# Side-chain changes in a nanobody modelled against a bS18 acetyltransferase

The target is [ribosomal protein bS18]-alanine N-acetyltransferase from Cellvibrionales.

Target sequence: MQLMHLHAVTSIERLVSPGPWNLRQFRDSLKDHNGNVLLVGEYVRGFAIYTVGIEHADLLNIGLEPSFQGQGFGRLLLKSMIWQMPAEIKKIMLEVRVTNWRAIRFYKTMGFKKIDLRKDYYSNSKEQTSESALVMLRLLP

Starting nanobody, numbered sequentially along the chain: QLQLVESGGGLVQAGGSMRLSCAASRNIATSTVGWHRQAPGKQRELVAKIVEGSTRYADSVKGRFTISRDNTKNTVYLQMNSLKVEDTAVYYCAASLPGELHIYWGQGTQVTVSS

Co-folded model of the target and the binder:
Amino acid sequence: MQLMHLHAVTSIERLVSPGPWNLRQFRDSLKDHNGNVLLVGEYVRGFAIYTVGIEHADLLNIGLEPSFQGQGFGRLLLKSMIWQMPAEIKKIMLEVRVTNWRAIRFYKTMGFKKIDLRKDYYSNSKEQTSESALVMLRLLP
Amino acid sequence: QLQLVESGGGLVQAGGSMRLSCAASRNIATSTVGWHRQAPGKQRELVAKIVEGSTRYADSVKGRFTISRDNTKNTVYLQMNSLKVEDTAVYYCAASLPGELHIYWGQGTQVTVSS
Repeated sequence: MQLMHLHAVTSIERLVSPGPWNLRQFRDSLKDHNGNVLLVGEYVRGFAIYTVGIEHADLLNIGLEPSFQGQGFGRLLLKSMIWQMPAEIKKIMLEVRVTNWRAIRFYKTMGFKKIDLRKDYYSNSKEQTSESALVMLRLLP
Repeated sequence: QLQLVESGGGLVQAGGSMRLSCAASRNIATSTVGWHRQAPGKQRELVAKIVEGSTRYADSVKGRFTISRDNTKNTVYLQMNSLKVEDTAVYYCAASLPGELHIYWGQGTQVTVSS
């Protein structure tokens, strides 16, 4: 992921996330995280952002342009992200909104399992409410 | 586009050795590269990969197989020693280009280990 991709990534994020990252968060992510884009032709159609620790990775954000959903591209994104992870990474962790059952189902098909629940993890600033996060884990073979 | 062409497969007796090669059509020096295999009736599985100079091996091949890369020839190798009948599979070369979320695959090469 490069500076030239940020407007496209931000646009996808706004279409698919209930609490979208803004342009500044994606820009900071260029310095702080591992970010990759899915190109179809010359156009950004998806992205994945993660960090790596000593033996685990955290999936921080993932997005796919709506017209490319339901066609296996989400599976391609995640498999390609895992393929490029450092060889010593043994597990991947993520948080997901408990109400996002489509994403939870997707992660389950990708070998993720529920390991924890974090109460009031996500904020909804518009309604001044909060939402719990499901913590999911995948072991890498 | 990146093209990958495997070679070196064939028939080998159990306990034997074999070296697979994968020629890339472009520079892969900074790419993630590796080998997968698919036995009949099974899903394709990772055998070995190189990521930024580090290697990962499937548990079933550790100590017997060695992945290496020759960047001057744009070629990835899999040295397979102490071969077992269960190593019988089609072996696929895989690589990604820097900054792309796509995995390129070769056509595969058959490895058959006879008892």

All structures and binding outcomes here are computed predictions, not measurements.

## S54I and A94M

Predicted binding places the design with S54I and A94M below the starting nanobody, which remains the running best. Beforehand, Ser54 in the binder's CDR2 only grazes target Ala87 and Glu88, while Ala94 in CDR3 rests against Trp83 on a target helix. The variant yields no reliable complex. Methionine may crowd the tryptophan, but the effects of the two changes cannot be separated.

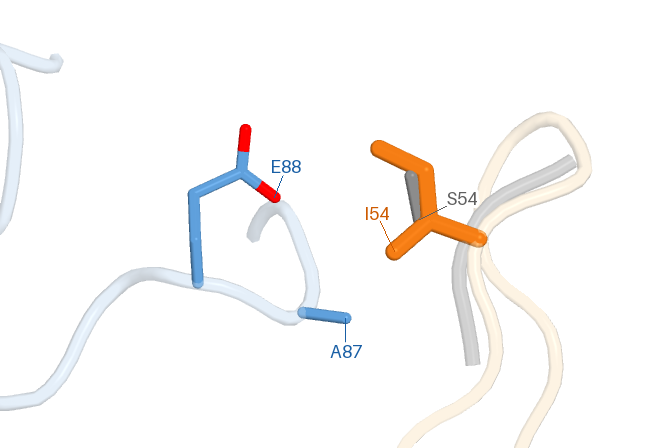
S54I overlaid on the earlier pose near target Ala87 and Glu88, with the old side chain gray, the new one orange and target residues blue. Only one of the repeated predictions is pictured each time, with dashes for its possible hydrogen bonds; the discussion ignores those that don't recur across predictions.

## R56N

Carrying R56N, the binder forms a modelled interaction that roughly matches that of the running best, and the change is not kept. Arg56 in CDR2 hydrogen-bonds to the target backbone at Ala87, Ile89, Leu140 and Pro141, whereas asparagine retains only the packing against Ala87. Binder Ser96 also loses its bond to target Trp83. New contacts may compensate, including a backbone pairing between binder Gly99 and target Val37.

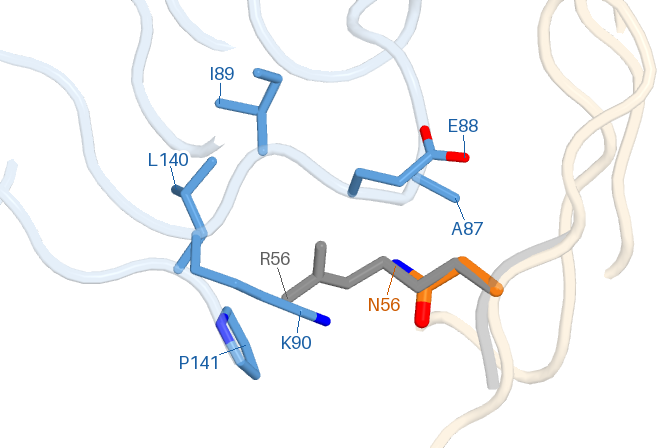
R56N beside target Ala87 to Lys90, Leu140 and Pro141.

## H102N

If H102N is made, binding is expected to be far better, and this design becomes the running best. His102 in CDR3 scarcely reaches target Ser80. Asparagine instead lies against Leu39 on a target strand and hydrogen-bonds to its backbone, which suggests that a compact amide suits this spot. Binder Thr32 and Val51 also gain packing around target Gln84, while binder Lys49 and Arg56 give up some contacts.

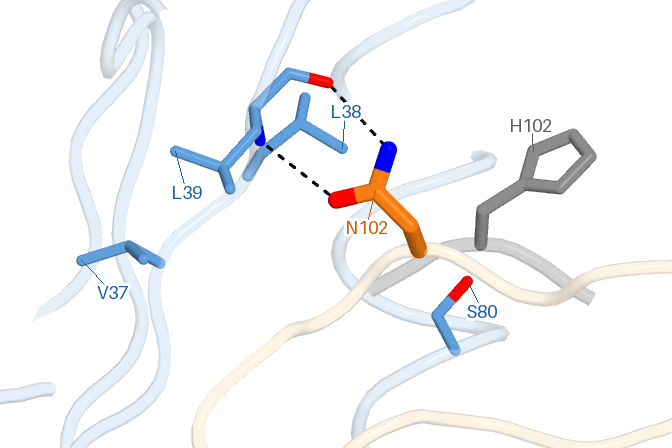
H102N with target Val37, Leu38, Leu39 and Ser80.

## G34L

Under G34L, predicted affinity falls far below that of the running best. Gly34 in CDR1 makes only marginal contact with target Trp83, and with leucine there the binder cannot be placed with confidence. The absence of a side chain probably leaves room for the target's indole ring, room that leucine would take up.

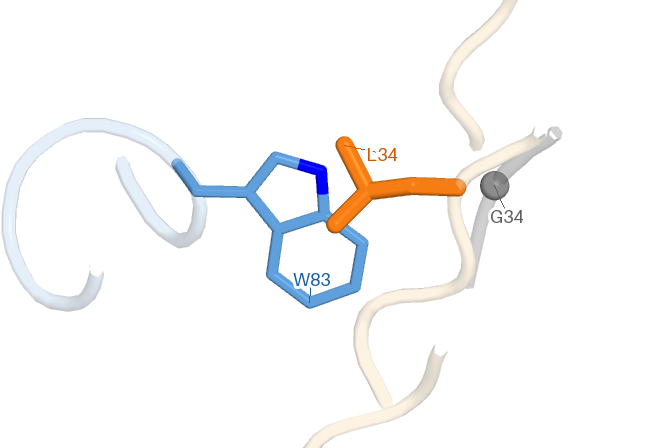
G34L superimposed on the earlier pose beside target Trp83.

## G34V and V51S

Together, G34V and V51S are predicted to render the binder far less potent at binding than the running best. Val51 in CDR2 had packed against target Gln84, Met85 and Pro86, and binder Gly34 had bordered target Trp83. No dependable arrangement emerges for the variant. Added bulk beside the tryptophan and lost nonpolar surface in CDR2 could both contribute.

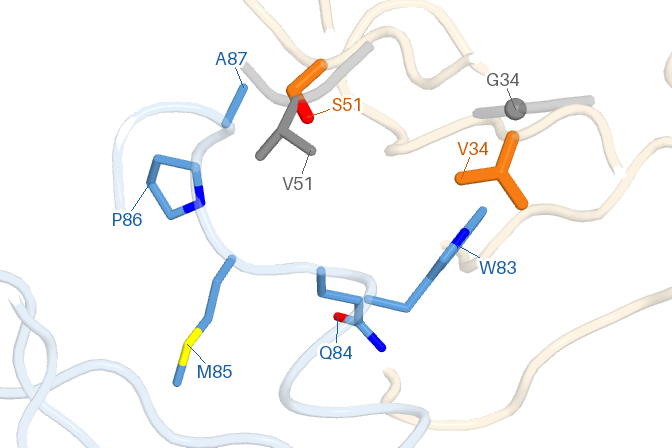
G34V and V51S laid onto the earlier pose, with target Trp83 to Ala87.

## E100W

For the modelled complex, E100W is a strongly affinity-reducing change. In the running best, Glu100 in CDR3 lies against target Leu39 and uses its own backbone to hydrogen-bond to target Gln84. Tryptophan could in principle keep that bond, yet the variant has no trustworthy binding geometry. Its large, rigid ring may not fit this part of the loop.

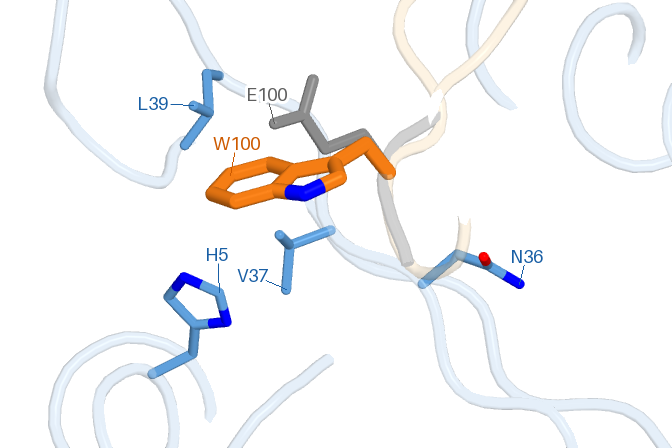
E100W with target His5, Asn36, Val37 and Leu39.

## A94Y

Modelling A94Y against the target places it far below the running best. The methyl group of binder Ala94 contacts target Trp83, and a tyrosine in its place leaves the complex poorly defined. As with the earlier design containing methionine here, the likely difficulty is too little space for a large side chain.

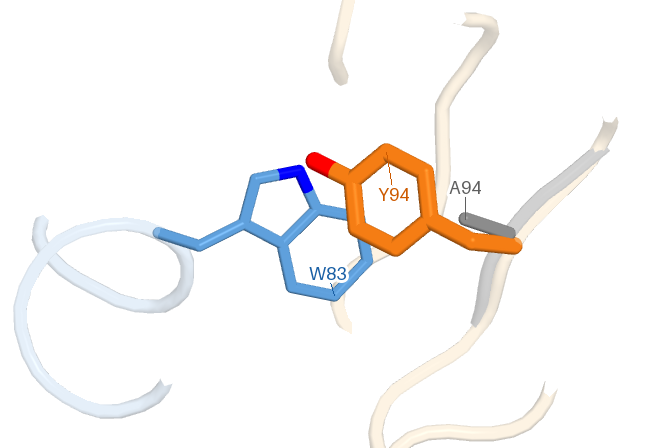
A94Y overlaid on the earlier pose next to target Trp83.

## S96I

With S96I, the binder forms a computed interaction that is weaker than that of the running best. Ser96 in CDR3 only brushes target Trp83 and Gln84, while isoleucine packs against both. The extra contact brings no net benefit, perhaps because a branched side chain is too bulky so close to the helix. Binder Arg56 also comes near target Lys90, a potentially repulsive pairing of positive charges.

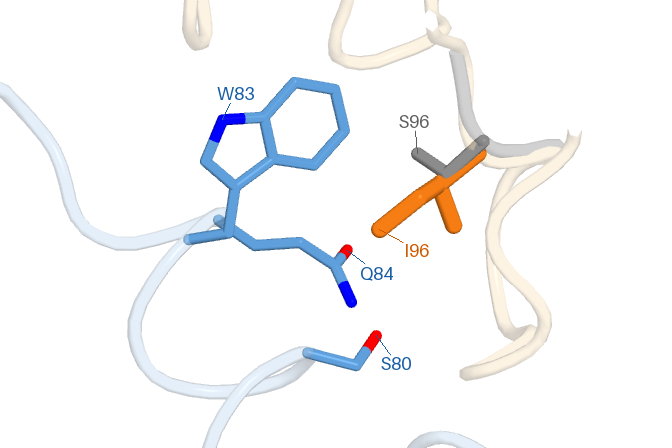
S96I against target Ser80, Trp83 and Gln84.

## S96A

If S96A is made, predicted binding is far better, and the change joins H102N in the running best. Alanine settles against target Gln84, where serine made only glancing contact with that residue and Trp83. The contacts change little for so large an effect. A plausible reading is that a methyl group fits without the crowding of isoleucine or the cost of shielding a hydroxyl from water.

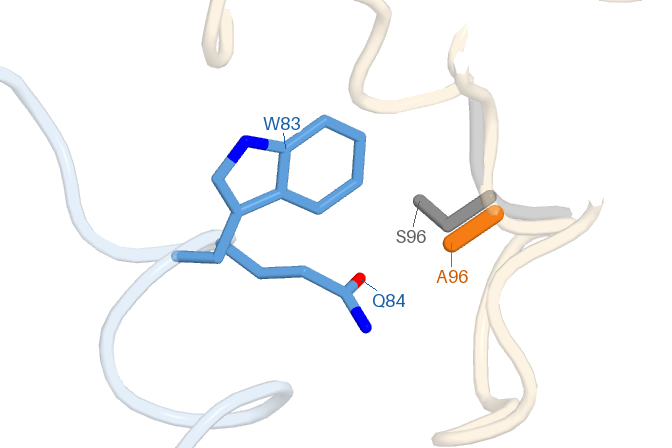
S96A against target Trp83 and Gln84.

## T32A and L101N

Under T32A and L101N, computed affinity drops steeply from that of the running best, and no reliable complex is obtained. Leu101 in CDR3 had filled the space between target strand residues Asn36 to Leu38 and Phe47 and helix residues Leu77, Ser80 and Met81. A polar amide probably suits this largely hydrophobic pocket poorly. Shortening Thr32 in CDR1, which packed against target Trp83 and Gln84, may add to the loss.

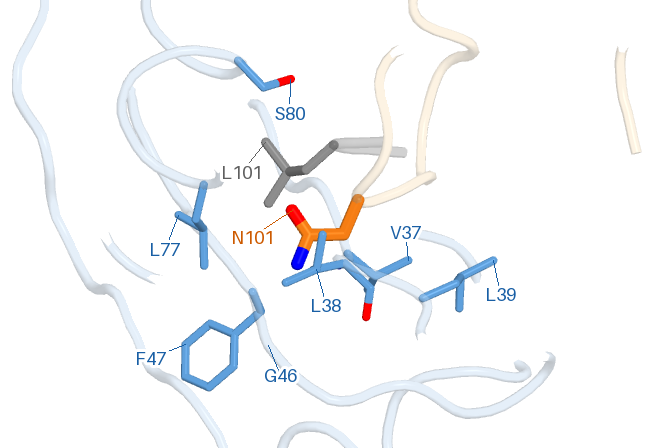
L101N laid onto the earlier pose among target Val37, Leu38, Leu39, Gly46, Phe47, Leu77 and Ser80.

## T32N and K49I

T32N with K49I is expected to leave the binder much less able to bind than the running best. Lys49 in CDR2 had donated hydrogen bonds to the target backbone at Trp83 and Met85, which an isoleucine side chain cannot do. Asparagine may also cover target Trp83 and Gln84 less well than binder Thr32. The variant's placement is uncertain, and neither change can be singled out.

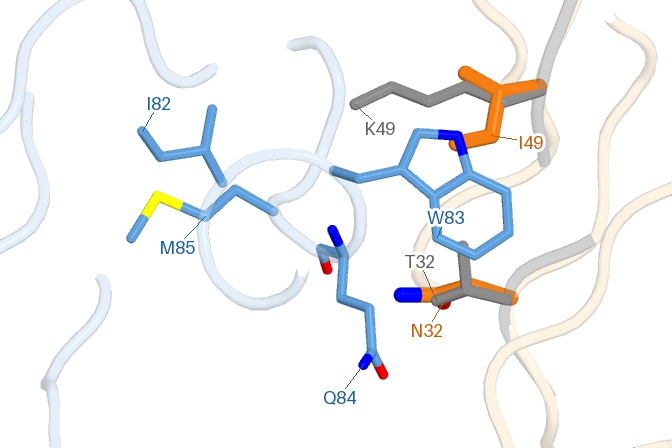
T32N and K49I superimposed on the earlier pose, with target Ile82 to Met85.

## E52Q

For the binder in complex with the target, E52Q is predicted to be roughly affinity-neutral, and the running best keeps glutamate. Glu52 in CDR2 skims target Asn34, and glutamine is similarly peripheral, lightly touching target Asn34 and Pro86. The negative charge appears to matter little at this edge of the interface.

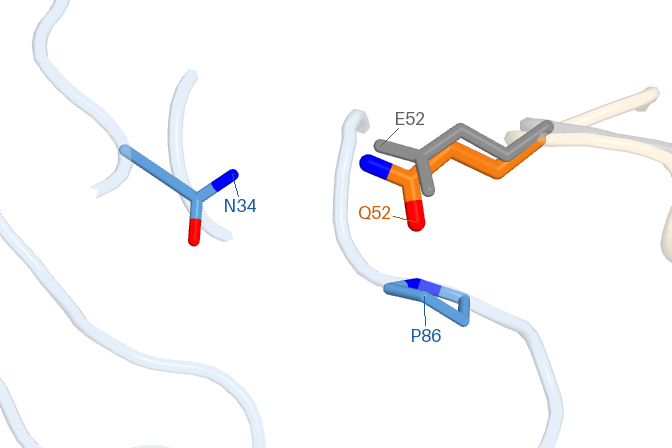
E52Q near target Asn34 and Pro86.

## G99I

Computed binding puts G99I far below the running best. Gly99 in CDR3 forms backbone-to-backbone hydrogen bonds with target Met1 and Val37. Isoleucine keeps the Val37 bond and adds packing against target Gln2, but loses the bond to Met1. Glycine may allow a close approach or a backbone conformation that a branched residue resists.

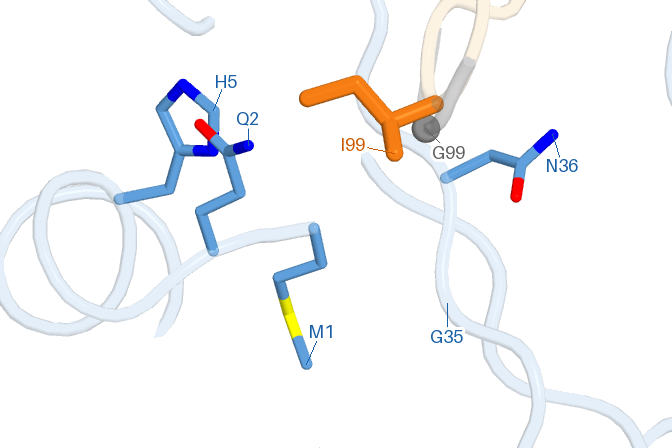
G99I with target Met1, Gln2, His5, Gly35 and Asn36.

## V51S

Carrying V51S alone, the binder has a weaker predicted interaction than the running best. Valine covers target Gln84, Met85 and Pro86, whereas serine packs only against Pro86 and hydrogen-bonds to the backbone of target Ala87. Further bonds appear from binder Thr32 and Ser54 to target Gln84 and Glu88, respectively. These polar contacts, which must compete with water, apparently do not repay the lost nonpolar packing.

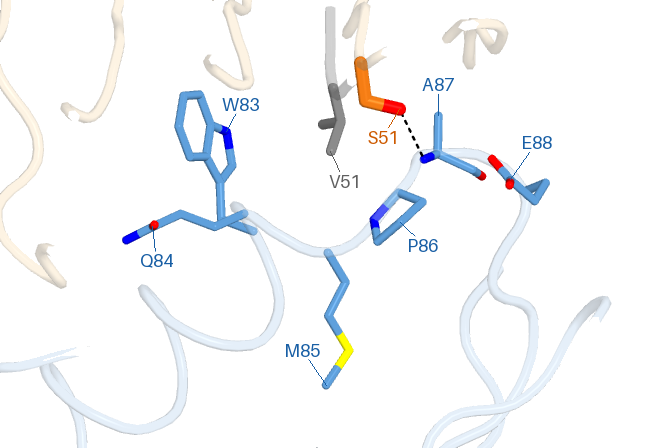
V51S alongside target Trp83 to Glu88.

## S54V and L101D

If S54V and L101D are made, binding is expected to be far poorer than for the running best, and the complex cannot be modelled convincingly. Valine removes the hydroxyl of binder Ser54, a residue that hydrogen-bonds to the backbone of target Ala87 in the running best. Aspartate would bring a charge into the pocket occupied by binder Leu101. That cost would agree with the design containing L101N, although neither design isolates position 101.

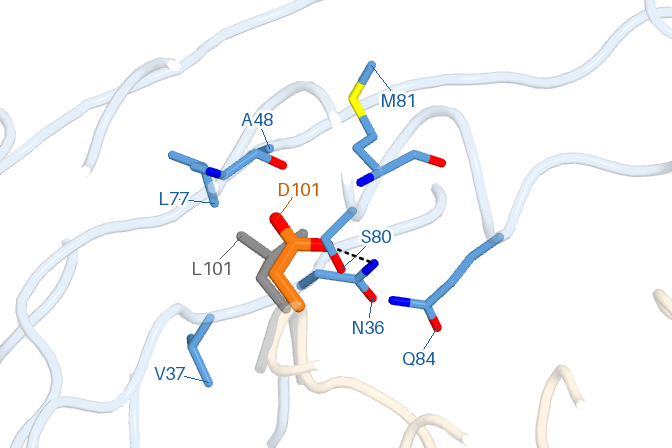
L101D among target Asn36, Val37, Ala48, Leu77, Ser80, Met81 and Gln84.

## R56D and L101F

Under R56D and L101F, predicted affinity moves upward, and both changes enter the running best. Binder Phe101 keeps leucine's backbone bonds to target Val37 and Ser80 and much of its packing, exchanging target Leu38 and Phe47 for Ala48 and Tyr50. Binder Asp56 rests against target Ala87 and lacks arginine's bond to the Pro141 backbone, while binder Ser54 loses its bond to Ala87. The aromatic ring may fill the pocket more fully, and aspartate may avoid repulsion from target Lys90, but the gain can be assigned only to the pair.

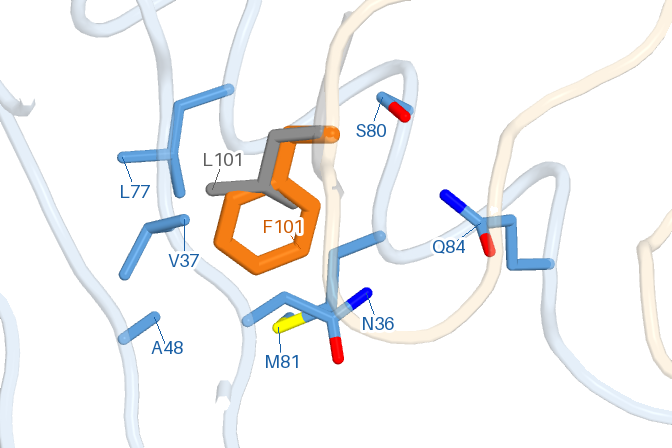
L101F among target Asn36, Val37, Ala48, Leu77, Ser80, Met81 and Gln84.

## V33M

V33M is predicted to leave the binder about as potent at binding as the running best, and it is not carried forward. Valine and methionine at this CDR1 position both make minimal contact with target Trp83, so the longer chain seems to add little. Elsewhere, binder Ser54 regains its bond to the backbone of target Ala87, and framework His36 loses its packing against target Trp83.

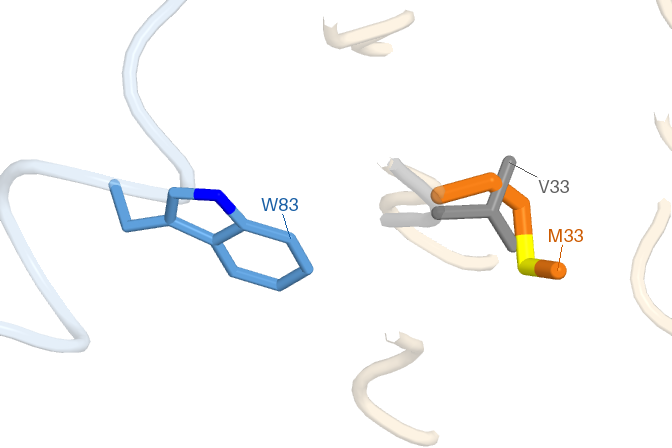
V33M near target Trp83.

## The final design

The best design overall carries R56D, S96A, L101F and H102N. Its modelled interface is confident, and its predicted binding is far better than that of the starting nanobody.

Final sequence: QLQLVESGGGLVQAGGSMRLSCAASRNIATSTVGWHRQAPGKQRELVAKIVEGSTDYADSVKGRFTISRDNTKNTVYLQMNSLKVEDTAVYYCAAALPGEFNIYWGQGTQVTVSS

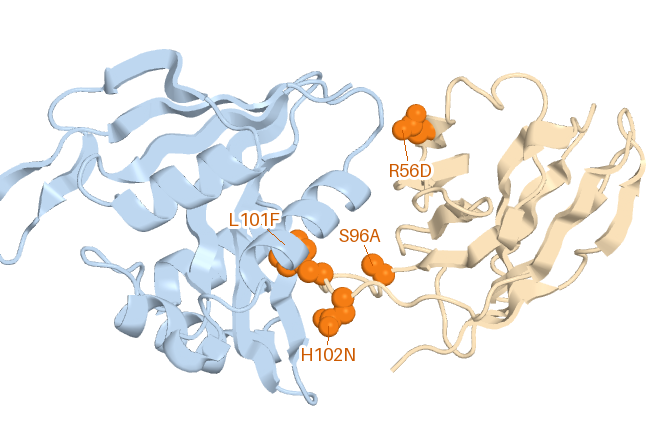
The whole final complex, with the target pale blue, the binder pale orange and the side chains that differ from the start as orange spheres.

## What the target wants from a binder

The predictions favor a CDR3 that bridges the target's Asn36 to Leu39 strand and the helix bearing Ser80, Trp83 and Gln84. Binder position 101 occupies the pocket between them and suits a large hydrophobic side chain, leucine or, in the best design, phenylalanine. Around it, Gly99 pairs with the target backbone, Glu100 and Ile103 add packing, and a compact amide at 102 hydrogen-bonds to the backbone of target Leu39.

Near target Trp83 and Gln84, the models prefer small binder residues: glycine at 34 and alanine at 94 and 96, with Thr32 and His36 packing alongside. In CDR2, nonpolar Val51 is favored over serine, and the best design keeps Lys49 as a donor to the target backbone. Binder positions 33, 52 and 56 tolerate the substitutions tried.

The predictions argue against bulk at binder positions 34, 94, 96 and 99, and against tryptophan at 100. On the evidence of paired changes, they also disfavor polar or charged residues at 101. Added contacts seem to help modelled binding only when the side chain's size and polarity suit its surroundings.